Researcher: The site on this RES superfamily protein from Solitalea mixes exposed hydrocarbon and aromatic side chains with charged ones. How can a helical minibinder cover the greasy parts while satisfying the charges?

The target sequence is: MNIYRISRNPVINNASVEGRWNLGGSYVKYASESRALACMENLVHMGGILPSADYYLLTIELPANYSCLVLKEDQLPKNWRTNLYYTRRLGDDWYEANESLILQVPSCVMSDEYNFLIHAKHEQFQQVRFKTTPFAFDFRVF

The starting binder is: GVEELIEILQEIYVKMKKKLPEDAAKTLEKLLKAAISAGEKYQKAKDKGDDSDKSEEKFEKAVFKFLKFVYKHLNH

Folding the sequences together gives this model.
Amino acid sequence: MNIYRISRNPVINNASVEGRWNLGGSYVKYASESRALACMENLVHMGGILPSADYYLLTIELPANYSCLVLKEDQLPKNWRTNLYYTRRLGDDWYEANESLILQVPSCVMSDEYNFLIHAKHEQFQQVRFKTTPFAFDFRVF
Amino acid sequence: GVEELIEILQEIYVKMKKKLPEDAAKTLEKLLKAAISAGEKYQKAKDKGDDSDKSEEKFEKAVFKFLKFVYKHLNH
């Protein structure tokens, strides 16, 4: 199964800044179920302004038997989109338990679509394969 | 590459079309077609070994207009 990340840094072996589903310093990376969603997530994260930089598309191949915890929207509080304390706690509980490679979460950007948190400390992480291709365009002209 | 970026814009268009009013979806379709046309010109210039700086700039501007319209409709 392939999931997708667009980033300026194609290396994924470092700690991450705080996000919706993680505390700062956690070894997690975010990916999206489609290339289109990955692009839209970046666009929203950057506030509609894509800085002049080299971007990369990471195609991330999960092992066939990857372990996954799925959070469905109907299992979350109705205010989960604005309750970052709740989502960060839920994500950190998953991270600290370290019982699955993947936490699959609803996207705030596109209803009925999912993002994936990849646990870099999980034993299956060494079975994850990455293909990096240039996401080649230069936004300096805007 | 150019082909992969255009594929991604097409996928974005399909997803956004489901959410957008008809007039906005038609505008986004026009922006998509402009990006495809500019991308084809840029790719042709590269394939021939011609100077492609101008066509690259036009392609990037067309992509930017498409993405800016998408952003405007994602989080308002």

Modeller: Each variant is compared with the parent sequence, meaning the best design so far. All structures and binding effects here are model predictions, and experiments might disagree.

Researcher: With Leu5→Tyr and Leu67→Ala, would the binder hold the target more firmly?

Modeller: No, far less firmly, by prediction. Binder Leu5 in helix 1 rests on target Phe135 and Phe137, and Leu67 in helix 3 on target Leu43 and Phe139. Tyrosine hydrogen-bonds to the target's Ala136 backbone but leaves Phe137, alanine only grazes Leu43, and the binder shifts. Either change could be responsible.

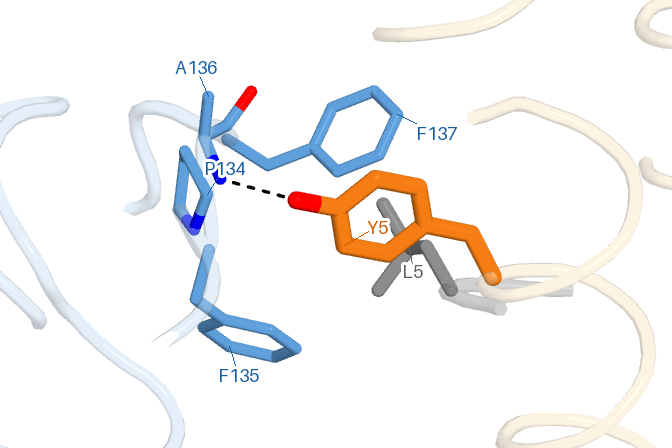
Leu5→Tyr beside target Phe135, Ala136 and Phe137, with the old side chain gray, the new one orange and target residues blue. In every panel, a dashed line is a polar contact in that particular model; the discussion ignores those that don't recur across predictions.

Researcher: Is the Leu5→Lys variant going to bind worse?

Modeller: Yes, it is predicted to bind much worse, and no reliable bound arrangement emerges. The target's two phenylalanines probably offer nothing to compensate for burying a charge.

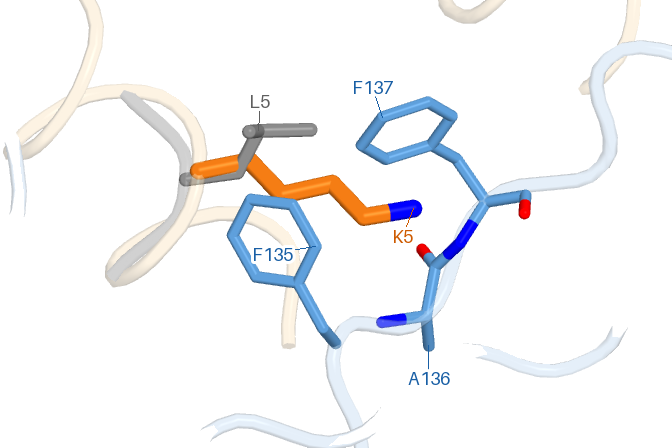
Leu5→Lys, overlaid on the parent's pose, near target Phe135, Ala136 and Phe137.

Researcher: Is binding impaired by Lys15→Leu with Lys19→Arg?

Modeller: Not at all; predicted binding is enhanced. In helix 1, Lys15 gives up its salt bridge to target Glu113, and leucine makes only light contacts. Arg19 takes over that bridge, keeps lysine's contact with target Met110, and hydrogen-bonds to the target's Ser111 backbone. Arginine's broad charged tip can serve several partners, although neither change is tested alone. Both enter the parent sequence.

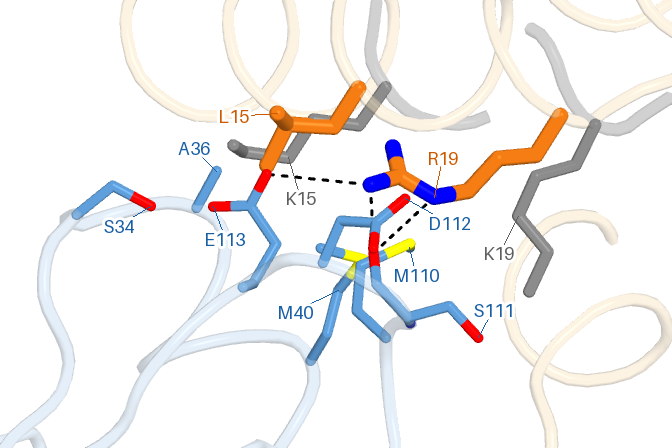
Lys15→Leu and Lys19→Arg near target Ala36, Met110, Ser111 and Glu113.

Researcher: Can Glu7→Trp be regarded as beneficial?

Modeller: No, it is detrimental in the model. Binder Glu7, in helix 1, forms a salt bridge with target Arg35, which tryptophan hardly reaches. Binder Glu4 loses its bridge to that arginine too, so the charge is probably less well satisfied.

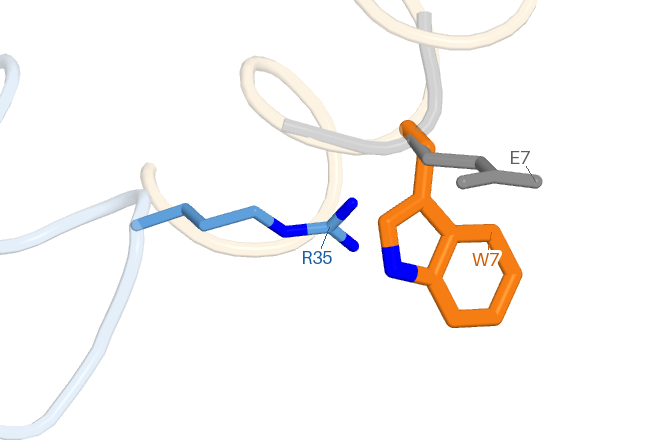
Glu7→Trp beside target Arg35.

Researcher: Is Phe64→His harmful or helpful?

Modeller: Neither, apparently: predicted binding is about the same. Both rings lie against target Phe142 from helix 3, suggesting that this contact tolerates a more polar ring. The parent keeps Phe64.

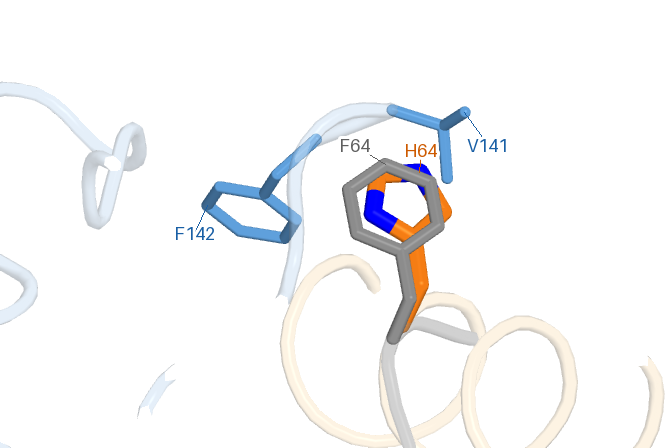
Phe64→His near target Val141 and Phe142.

Researcher: Is complex formation favoured or disfavoured by Phe64→Leu with Tyr71→Ile?

Modeller: Strongly disfavoured, in the prediction. Leu64 keeps target Phe142 and adds Val141. Further along helix 3, Tyr71 covers target Leu43, Val44, Gly47 and Gly48, hydrogen-bonding to the Gly47 backbone, whereas isoleucine retains only Leu43 and Gly48. Glycines leave backbone exposed for a flat ring to cover, so losing tyrosine may matter, though the pairing prevents a firm attribution.

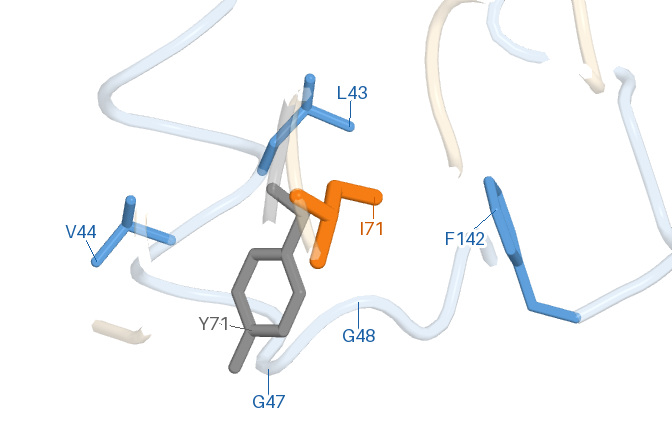
Tyr71→Ile near target Leu43, Val44, Gly47 and Gly48.

Researcher: Would Glu4→Leu give a firmer hold?

Modeller: Yes, the hold is expected to be firmer. This helix 1 position trades a salt bridge with target Arg35 for packing against target Leu57, Thr133 and Phe135. Covering that largely nonpolar patch plausibly outweighs the lost bridge, since binder Glu7 and Glu11 still attend to the arginine. Leu4 joins the parent sequence.

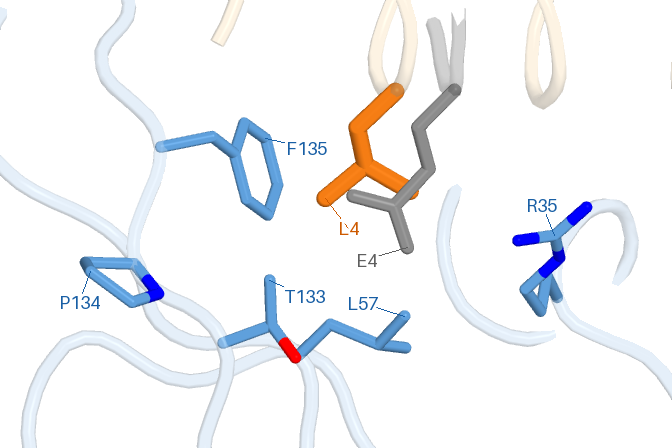
Glu4→Leu among target Arg35, Leu57, Thr133 and Phe135.

Researcher: Will the Leu5→Asp variant bind worse?

Modeller: Yes, predicted binding is worse. Binder Leu5 now leans on target Phe137, while aspartate merely brushes target Phe135 and Ala136. As with lysine, a charge seems ill suited to this aromatic surface.

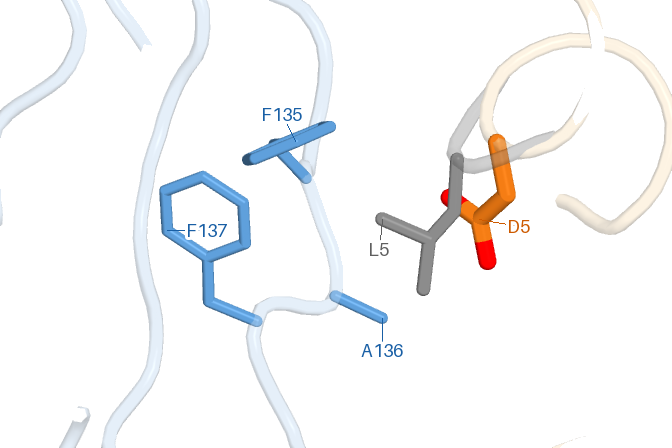
Leu5→Asp near target Phe135, Ala136 and Phe137.

Researcher: Do Leu4→Val and Leu67→Ser impair binding?

Modeller: Yes, computed binding is impaired. Val4 keeps target Phe135 but loses Leu57 and Thr133; Ser67 keeps target Leu43 but loses Phe137. Both shorter side chains probably cover too little nonpolar surface, though their effects cannot be separated.

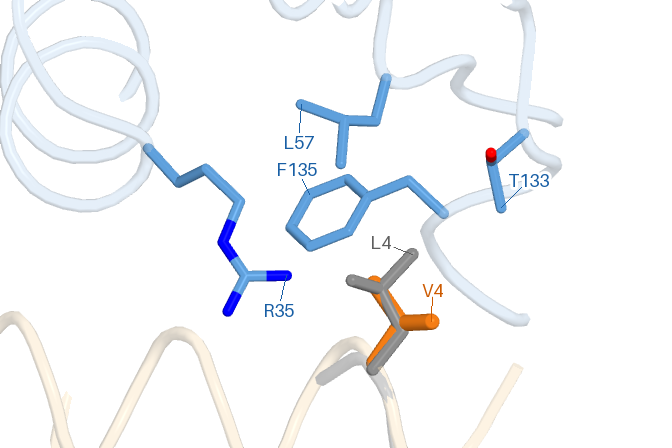
Leu4→Val near target Leu57, Thr133 and Phe135.

Researcher: Is Glu7→Gln beneficial for engaging the target?

Modeller: No, it is predicted to be inconsequential. A hydrogen bond to target Arg35 replaces the salt bridge. Taken with the tryptophan result, this suggests that a polar partner suffices here, charged or not. The parent retains Glu7.

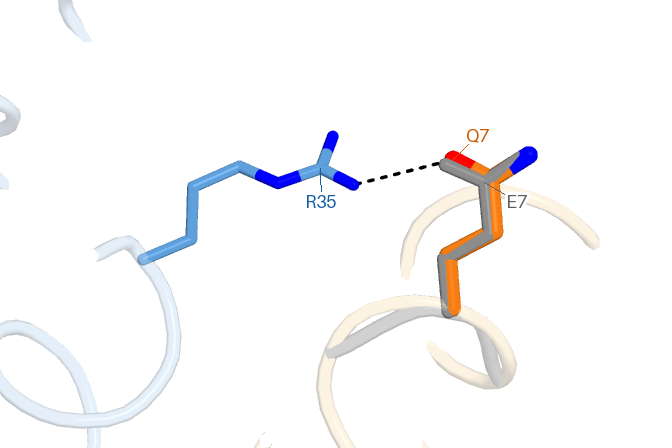
Glu7→Gln beside target Arg35.

Researcher: Are Gly1→Val and Tyr71→Leu together harmful or helpful?

Modeller: Very harmful, apparently, going by the prediction. At the binder's N-terminus, either residue only skims the target around Pro134. Leu71 keeps target Leu43, Val44 and Gly48 but loses Gly47, as isoleucine does. That again points to tyrosine, without clearing Val1.

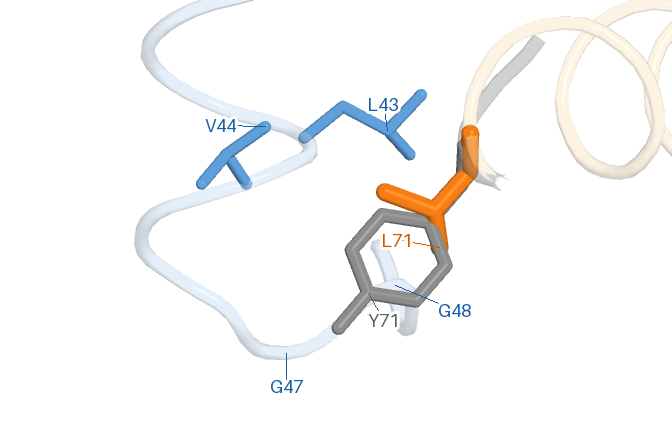
Tyr71→Leu near target Leu43, Val44, Gly47 and Gly48.

Researcher: Does Glu40→Asn favour or disfavour complex formation?

Modeller: Neither; modelled formation is essentially unaffected. This binder position, in helix 2, has no lasting target contact with either side chain. The parent stays unchanged.

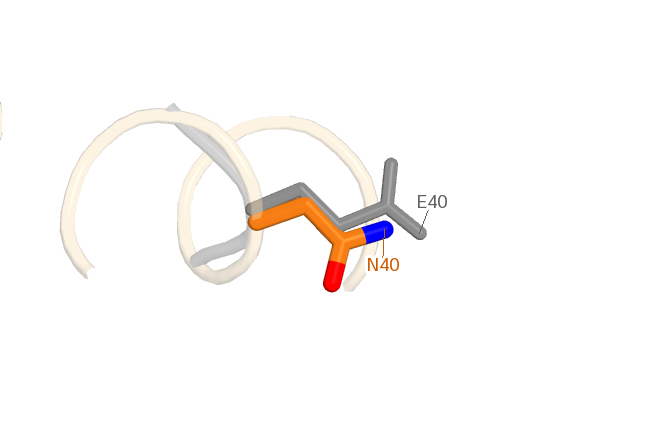
Glu40→Asn, with no target residue close enough to draw.

Researcher: Would the binder hold more firmly with Leu5→Phe and Ile12→His?

Modeller: No, the predicted hold is far weaker, with no dependable placement on the target. In the parent, Leu5 meets target Phe137, and Ile12 in helix 1 sits against target Ala36, Cys39 and Met40. Phenylalanine may be too bulky, or histidine too polar for that patch, or both.

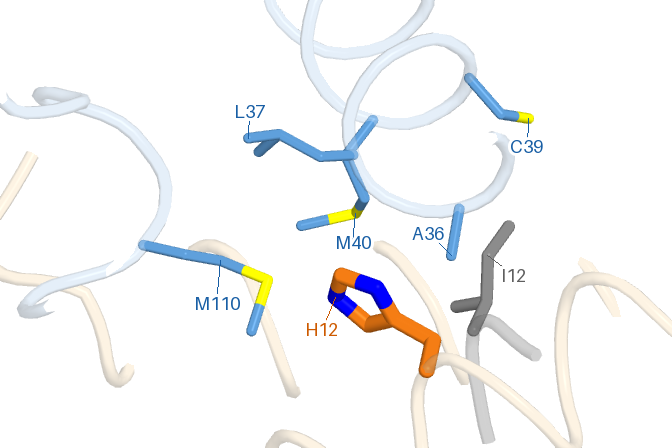
Ile12→His near target Ala36, Cys39 and Met40.

Researcher: Is the Glu60→Tyr variant going to bind worse?

Modeller: No, better, the model predicts. Binder Glu60, in helix 3, puts a negative charge beside target Asp138. Tyrosine removes that likely repulsion, lies along target Ala136, Phe137, Asp138 and Phe139, and hydrogen-bonds to the Ala136 backbone. Binder Gly1 also gains a backbone hydrogen bond with target Pro134. Tyr60 goes into the parent sequence.

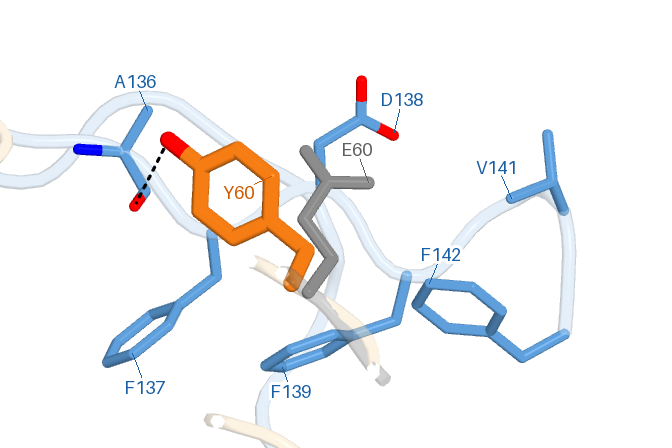
Glu60→Tyr beside target Ala136, Phe137, Asp138 and Phe139.

Researcher: Is binding impaired by Glu7→Phe with Lys61→Leu?

Modeller: Yes, severely in the prediction, which settles on no trustworthy complex. Phenylalanine cannot make Glu7's salt bridge to target Arg35, echoing tryptophan. But Lys61 in helix 3 lies against target Phe142, and replacing it may also contribute.

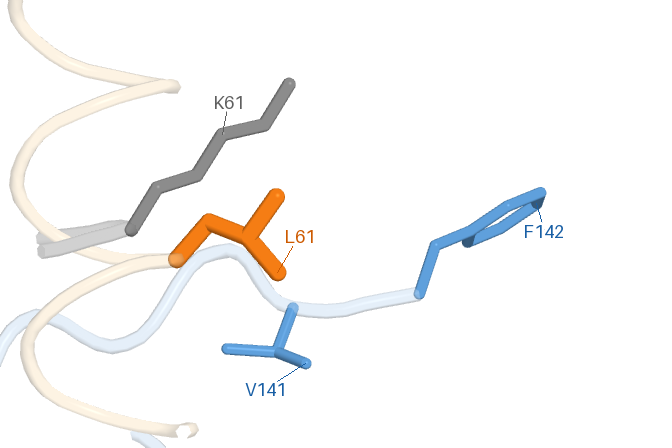
Lys61→Leu near target Val141 and Phe142.

Researcher: Can Tyr60→Gln be regarded as beneficial?

Modeller: No, it makes little predicted difference. Glutamine keeps the hydrogen bond to the target's Ala136 backbone, adds one to Asp138's, and still contacts Phe137 and Phe139. The advantage over glutamate therefore seems to come from a neutral hydrogen-bond donor, with no ring required. The parent keeps Tyr60.

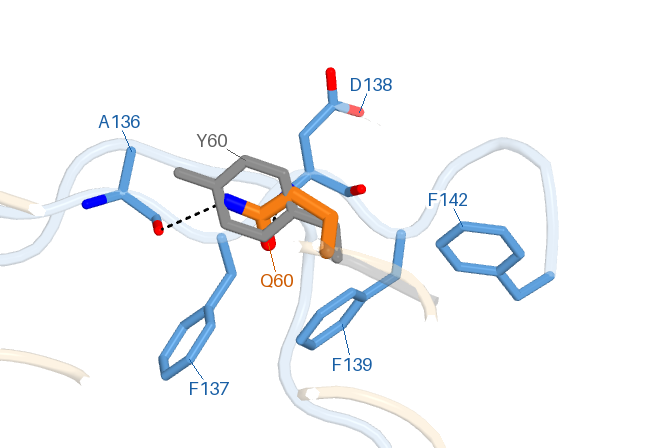
Tyr60→Gln near target Ala136, Phe137, Asp138 and Phe139.

Researcher: Which design is best overall?

Modeller: The one carrying Glu4→Leu, Lys15→Leu, Lys19→Arg and Glu60→Tyr, which is predicted to bind far better than the start.

Its sequence is: GVELLIEILQEIYVLMKKRLPEDAAKTLEKLLKAAISAGEKYQKAKDKGDDSDKSEEKFYKAVFKFLKFVYKHLNH

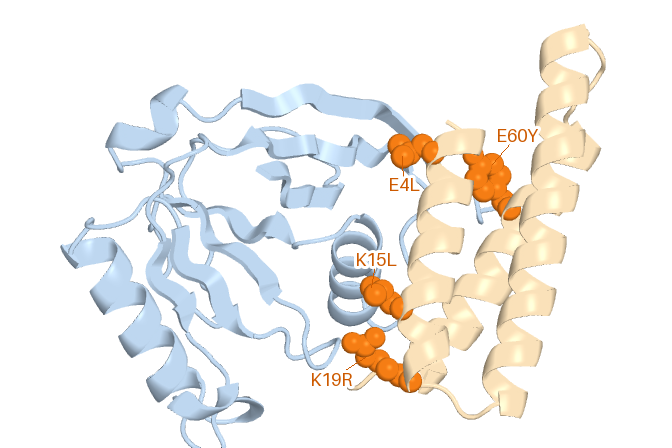
The final complex, with the target pale blue, the binder pale orange and side chains that differ from the start as orange spheres.

Researcher: What does this target want from a binder?

Modeller: The predictions favour nonpolar coverage from helices 1 and 3. Binder Leu4 and Leu5 cover the target around Phe135 and Phe137, Ile12 covers Ala36, Cys39 and Met40, Leu67 meets Leu43, and Tyr71 spans Leu43, Val44 and the nearby glycines. The evidence for binder positions 12, 67 and 71 comes only from paired changes.

Around that core, they favour a polar partner at binder position 7 for target Arg35, Arg19 together with Leu15 near target Glu113, and a neutral hydrogen-bond donor at binder position 60. They argue against a charge at position 5, an aromatic at 7, an acid at 60 beside target Asp138 and, more tentatively, smaller side chains at 4, 67 or 71.